# Substitutions in a minibinder against a Chloroflexota NUDIX domain-containing protein

The starting design is a helical, 92-residue minibinder that lays helices and a long loop against a NUDIX domain-containing protein from Chloroflexota.

Target sequence: MEIELLVRAVIEDKGRFLITHTKGADNVYLPGGHVEPGEGMVNALARELEEELGVDVLVGEYLGAVEHEWEAAGERSQEINHLFVVTSPELLATHPPESREDYIEFTWISPSEFEEQNLQPVPLRQLLSDLRSNSRRLWWASTMESRNG

Starting binder: DEDEDEDLENIELTEKQLEKILGRNTLRRLKRIFKEELKKKKLSEEEAVELAVELLSESVDGYHSGSGNFSPAIIENIARAMAKVVKKAMEN

In silico complex, binder last:
Amino acid sequence: MEIELLVRAVIEDKGRFLITHTKGADNVYLPGGHVEPGEGMVNALARELEEELGVDVLVGEYLGAVEHEWEAAGERSQEINHLFVVTSPELLATHPPESREDYIEFTWISPSEFEEQNLQPVPLRQLLSDLRSNSRRLWWASTMESRNG
Amino acid sequence: DEDEDEDLENIELTEKQLEKILGRNTLRRLKRIFKEELKKKKLSEEEAVELAVELLSESVDGYHSGSGNFSPAIIENIARAMAKVVKKAMEN
């Protein structure tokens, strides 16, 4: 089992966040994708957004990481998402951007919609809600570190 | 317009897109399992897709950040793409 390494874009405009939906899935998630061998994370994120949206972006501040696990095909899987602020003059919350890839679509949602839209992984819901009020603390969250009695 | 589920079924997925949907480890595991079943007996194309649908439908107790519970239409689309990828790889 390999730990999957991903980069994700936090794209905010007027209190709304750009979210990806795989058509037919019951969840939404931040735009981005896998980091390839030999590729820096900033370049990987820019490449993914060009592939998915066809826009040039500025990859800005590193926000931190979210560790996440799930079970699939009878085995546990693990990913680490590195999150960056991303901006582009072409990405404004006035309308959803058009996807370059048929199987996904993009929407702008507010924090009040995170639970209803099933934004995953779950820790992102609070981290994004707090984005403007927590300017100096790197994000860390994990769905793997449960302290149950 | 009333054919939205059929439109999803007609989306052609690449192996990289399958990785984004399922996760790399999940796709690798499913391909391995599927390949071993295809070696054991000769399946028609329809039977191979049905096997892939069964494997996918048994599989998820949580969320990869780009995947979750899937409607039947997208599951069949994913299954066709996976079967095509594995069958092509076995011909090499």

All structures and outcomes here are computed, and none rests on a binding measurement.

In the binder's second helix, Lys20 forms salt bridges with target Glu48, Glu51, Glu52 and Glu101. Binder Ile11, Leu13, Gln17 and Ile21 gather around target Tyr103. From the third helix, binder Arg24, Arg28 and Arg29 pair with target Glu36, Glu2 and Glu75, respectively. In the long loop, binder Asn69 and Ser71 make backbone hydrogen bonds with target Asp26 and Gly24.

## 1. L8I/Y63G

With L8I/Y63G, predicted binding to the target rises. In the binder's first helix, Ile8 rests against target Lys23, as leucine did. Loop residue Tyr63 only grazes target Asn27, His68, Trp70 and Gln120, and glycine likewise just brushes target Trp70 and Ala72. Removing a poorly engaged ring may let the loop settle, but neither substitution is tested alone. Both are carried forward.

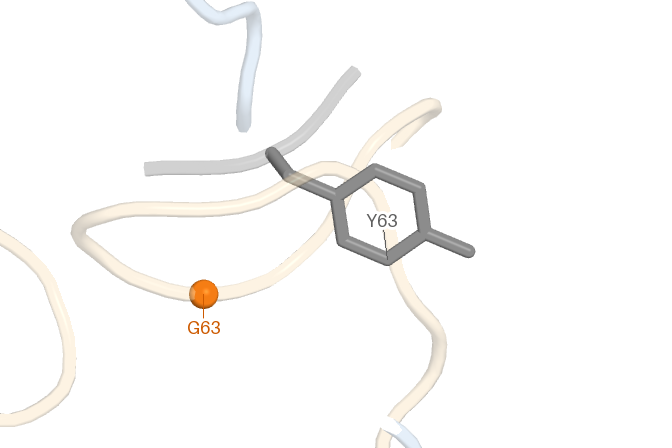
Y63G, with the old binder overlaid on the new pose and no target residue near enough to draw; close-ups show old side chains in gray, new ones in orange and target residues in blue. These views use one predicted model apiece and draw its polar contacts as dashes; the text follows the consensus of the predictions, so the two can differ.

## 2. S65P

The calculations indicate that S65P is roughly neutral toward complex formation. The loop serine hydrogen-bonds to target Arg8, whereas proline lies against target Tyr29 and Gln120 and bonds through its backbone to His68. Binder Glu4 and Gly66 also gain contacts with target Lys23 and Asn27, respectively. Gains and losses may cancel, and Ser65 stays.

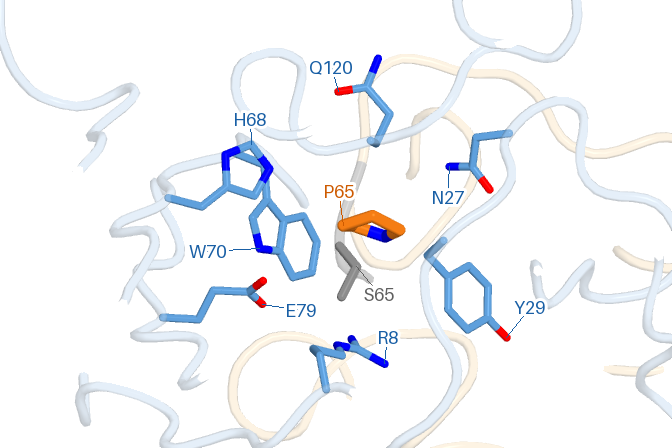
S65P with target Arg8, Tyr29, His68 and Gln120.

## 3. I11Q/S65D

I11Q/S65D is expected to weaken the complex. Binder loop residue 11 keeps its contact with target Tyr103 but loses Asp102. Binder Asp65 exchanges serine's hydrogen bond to target Arg8 for bonds to Asn27 and His68, and the backbone of binder His64 gains one to target Trp70. Reduced nonpolar contact or added negative charge near an acidic surface could be responsible. Neither substitution is kept.

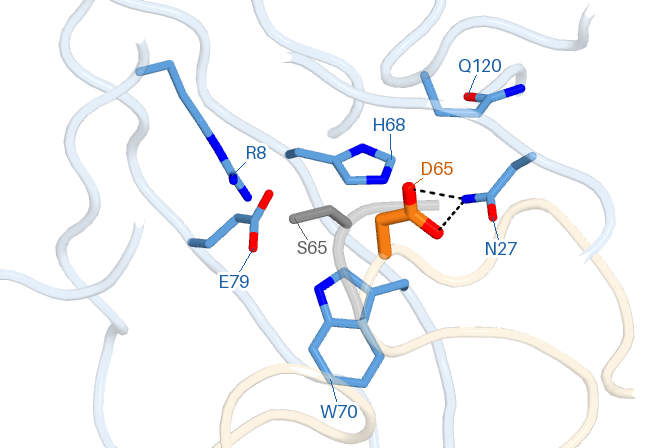
S65D with target Arg8, Asn27, His68 and Glu79.

## 4. S71N

The modeled complex suggests that S71N leaves binding about the same as in the best design so far. Both serine and asparagine touch target Gly24 and share a backbone hydrogen bond with it, so this loop position probably works mainly through its main chain. Ser71 is retained.

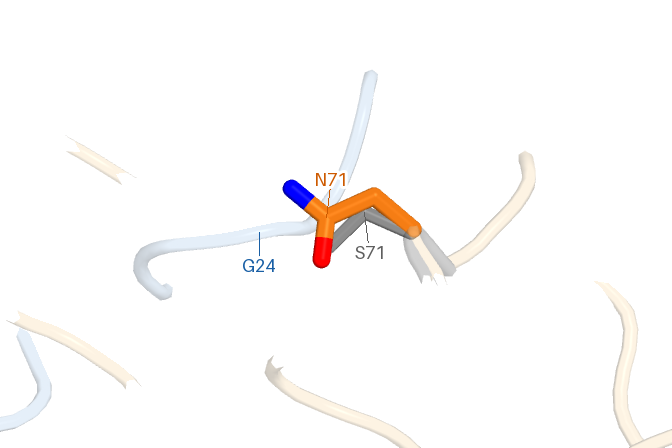
S71N beside target Gly24.

## 5. G66Q

After G66Q, predicted affinity holds. The loop glycine skims target Asn27, His68 and Gln120, and glutamine has only faint contact with Asn27. The longer side chain finds no firm partner and is not adopted.

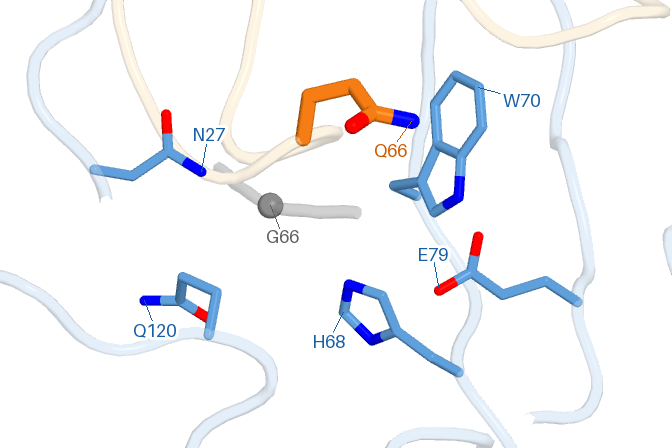
G66Q with target Asn27, His68 and Gln120.

## 6. R24Y/V60N

Computed binding, given R24Y/V60N, stays level. In the third helix, Tyr24 loses arginine's salt bridge to target Glu36, but keeps the contact with target His34 and the backbone bond to Glu4. It also lies against target Glu2 and Glu4, which may compensate. Binder loop residue 60, previously without a steady contact, now grazes target Glu71 to Ala73, while binder Leu30 loses touch with Ala73. The pair is not kept.

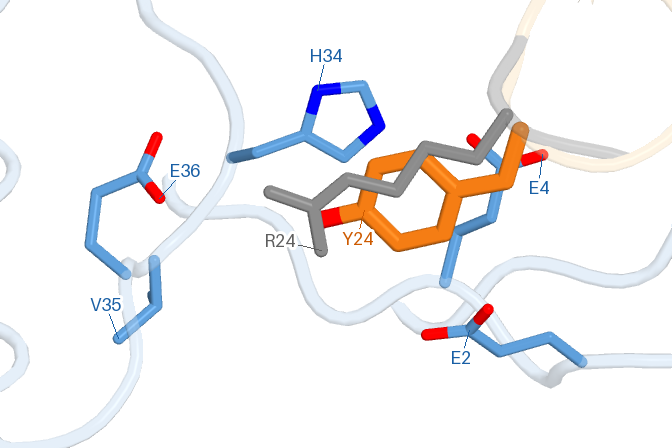
R24Y with target Glu2, Glu4, His34 and Glu36.

## 7. R24E/F70M

The calculations indicate that R24E/F70M disfavors complex formation. Binder Glu24 keeps its backbone bond but loses target Glu36 and His34, and brings negative charge close to target Glu2 and Glu4. In the loop, Met70 contacts target Ala25 as phenylalanine does. Repulsion is a plausible cause, though a cost from methionine cannot be excluded. Both are discarded.

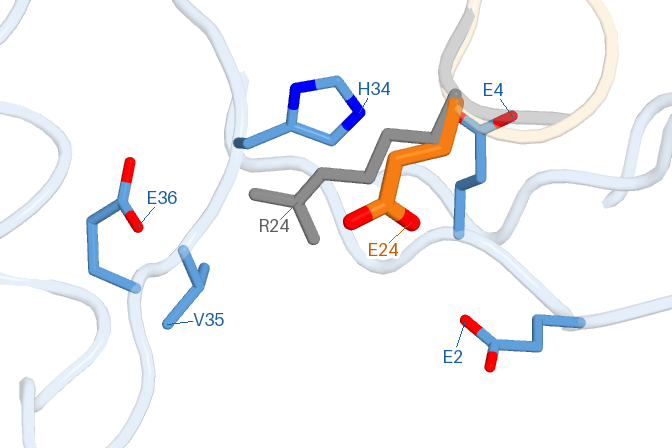
R24E with target Glu2, Glu4, His34 and Glu36.

## 8. H64P

H64P is expected to strengthen the complex. The loop histidine touches target Leu6 and Trp70 and hydrogen-bonds to Glu79. Proline gives these up, instead sitting against target Tyr29 and accepting a backbone hydrogen bond from Asn27. Neighboring binder Ser65 gains contact with target Gln120. Proline's restricted backbone may hold the loop in a shape that suits this surface. H64P joins L8I/Y63G in the best design so far.

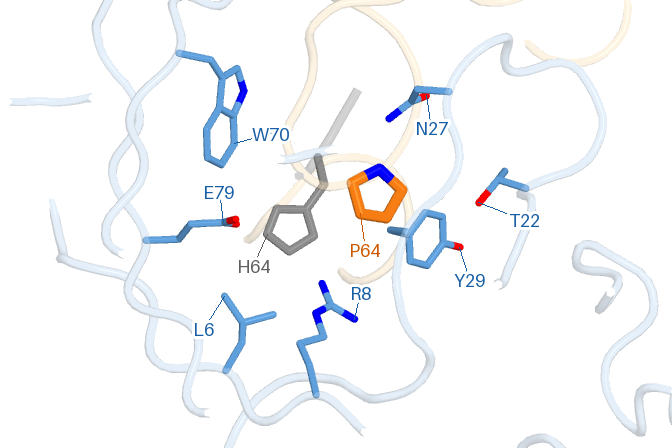
H64P with target Leu6, Asn27, Tyr29, Trp70 and Glu79.

## 9. S65P

The modeled complex suggests that S65P, now next to Pro64, loosens binding. In this background, binder Ser65 hydrogen-bonds to target Glu79, bonds through its backbone to His68 and touches Gln120. Proline offers only contact with target Tyr29. Binder Pro64 gains target Trp70, but binder Asn25 and Ser67 lose target Met1 and Gln120, respectively. The same substitution is neutral in mutant 2, so serine appears to matter more in the altered loop, and it stays.

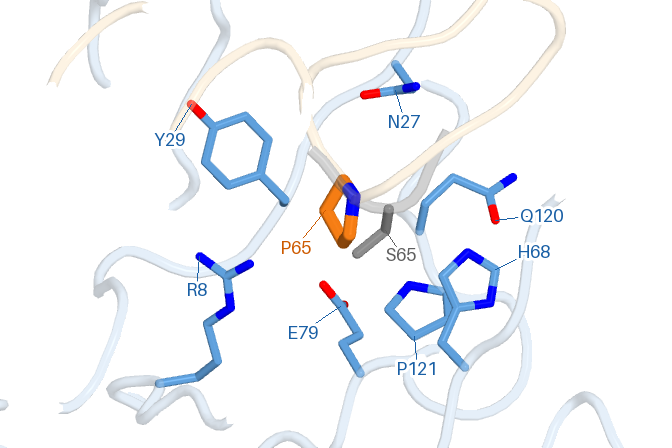
S65P with target Tyr29, His68, Glu79 and Gln120.

## 10. D61V

With D61V, computed affinity is essentially unchanged. Either side chain at this loop position makes only marginal contact with target Glu71, which may be why removing the charge achieves little. Asp61 remains.

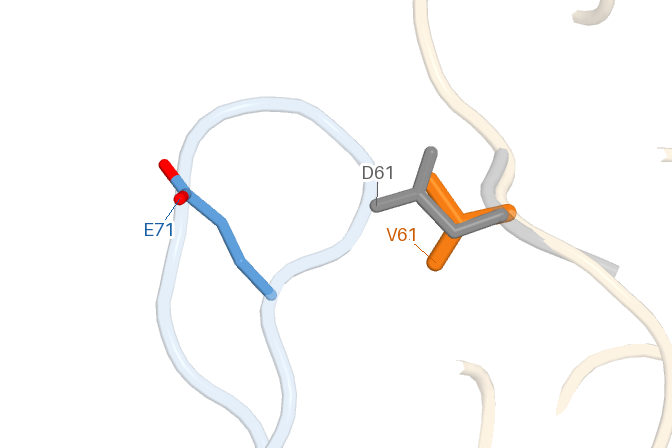
D61V beside target Glu71.

## 11. S59Q

Predicted binding stays level with S59Q. In the binder's fourth helix, glutamine preserves both serine's contact with target Ala73 and the hydrogen bond between their backbones. The extra length adds no partner, and the substitution is not kept.

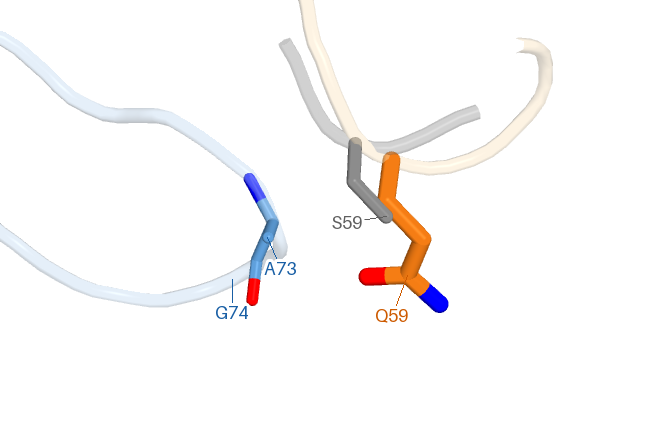
S59Q with target Ala73 and Gly74.

## 12. S59N/S71N

The calculations indicate that S59N/S71N is about neutral toward complex formation. Binder residues 59 and 71 retain their backbone bonds to target Ala73 and Gly24, consistent with mutants 4 and 11. Binder Glu19 no longer sits close to the like-charged target Glu36, without evident benefit. Both serines stay.

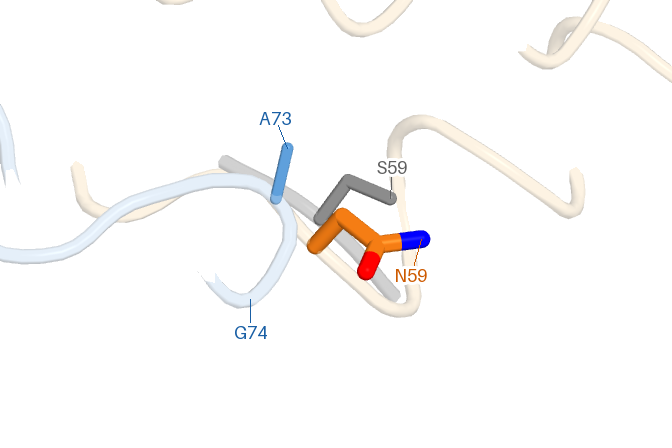
S59N with target Ala73 and Gly74.

## 13. G66T

G66T is expected to weaken the complex. The loop glycine now makes a backbone hydrogen bond to target Asn27, which threonine trades for contact with Tyr29. Binder Ser65 loses target Gln120, Ser67 loses its bond to target Asn118, and Asn25 loses target Met1. Since glutamine is tolerated here before H64P, the cost may reflect threonine's branching or a closer fit of the proline-containing loop. Gly66 is retained.

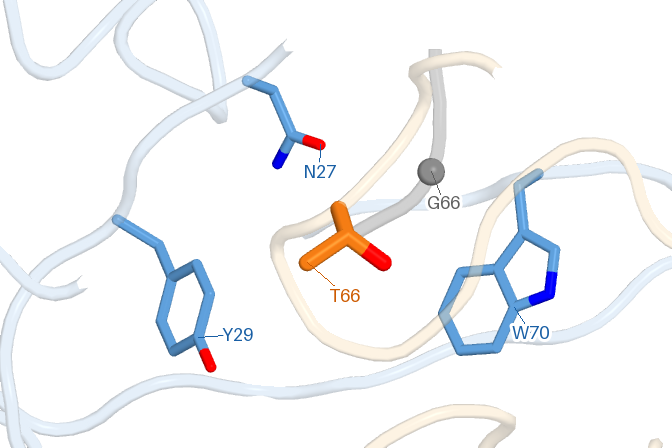
G66T with target Asn27, Tyr29 and Trp70.

## 14. F70T

The modeled complex suggests that F70T greatly loosens binding. The loop phenylalanine rests on target Ala25, whereas threonine scarcely reaches Gly24. Binder Glu4 and Asn25 lose hydrogen bonds to target Gly24 and Glu4, respectively, and binder Ser67 leaves target Gln120. New contacts from binder Ser59 to target Ala72 and Ala73 do not make up the difference. A large nonpolar side chain probably anchors the loop, and Phe70 stays.

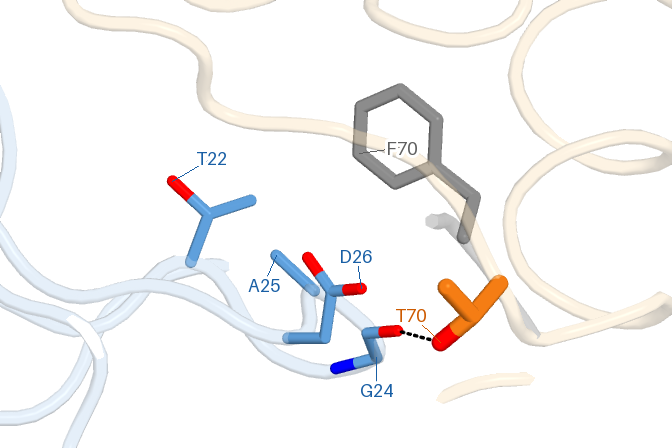
F70T with target Thr22, Gly24, Ala25 and Asp26.

## 15. E4M/S65I

As a result of E4M/S65I, predicted affinity decreases. In the first helix, Met4 replaces a hydrogen bond to the backbone of target Gly24 with contacts to target His21, Lys23 and Glu105. Binder Ile65 gives up target His68, Glu79 and Gln120 for a backbone bond to Asn27. Those losses echo mutant 9, but the two substitutions cannot be separated here. Neither is kept.

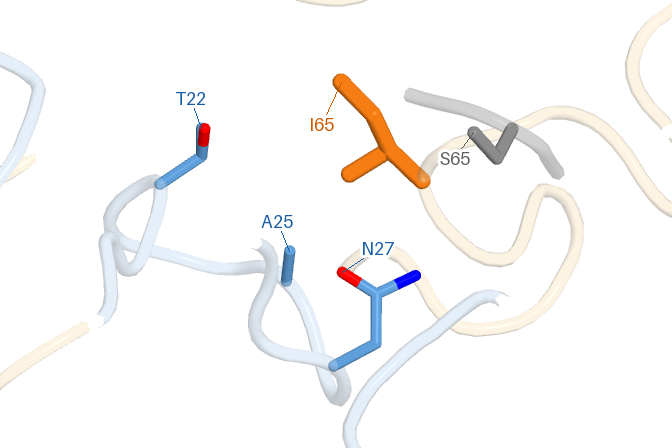
S65I, with the old binder overlaid on the new pose, near target Thr22, Ala25 and Asn27.

## The final design and what the target favors

The best design overall is L8I/Y63G/H64P. It is predicted to bind far better than the start, with a confidently modeled interface.

Final binder: DEDEDEDIENIELTEKQLEKILGRNTLRRLKRIFKEELKKKKLSEEEAVELAVELLSESVDGGPSGSGNFSPAIIENIARAMAKVVKKAMEN

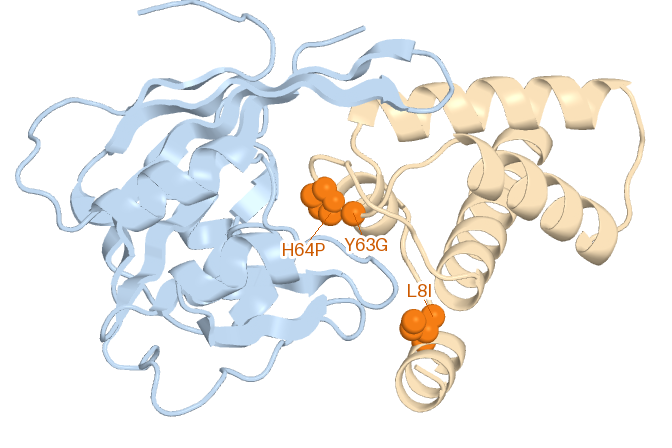
The final complex, with the target in pale blue, the binder in pale orange and side chains that differ from the start as orange spheres.

The predictions favor a binder that meets this target's glutamates with positive side chains at positions 20, 24, 28 and 29, and surrounds target Tyr103 with nonpolar Ile11, Leu13 and Ile21. Binder Asn25 adds hydrogen bonds to target Glu2 and Glu4. Most of these roles are inferred from contacts alone, and position 24 also accepts tyrosine alongside V60N.

The clearest preferences lie in the binder's long loop: proline at 64, then a small hydrogen-bonding serine at 65 and glycine at 66, with a bulky hydrophobic residue at 70. Gly63 and Ile8 are supported only as a pair. Positions 59 and 71 bond through the backbone and tolerate the polar replacements tried. The predictions argue against threonine at 66 or 70 and against a second proline after Pro64. Less certainly, because the evidence comes from double mutants, they also disfavor isoleucine at 65 and acidic side chains at 24 or 65.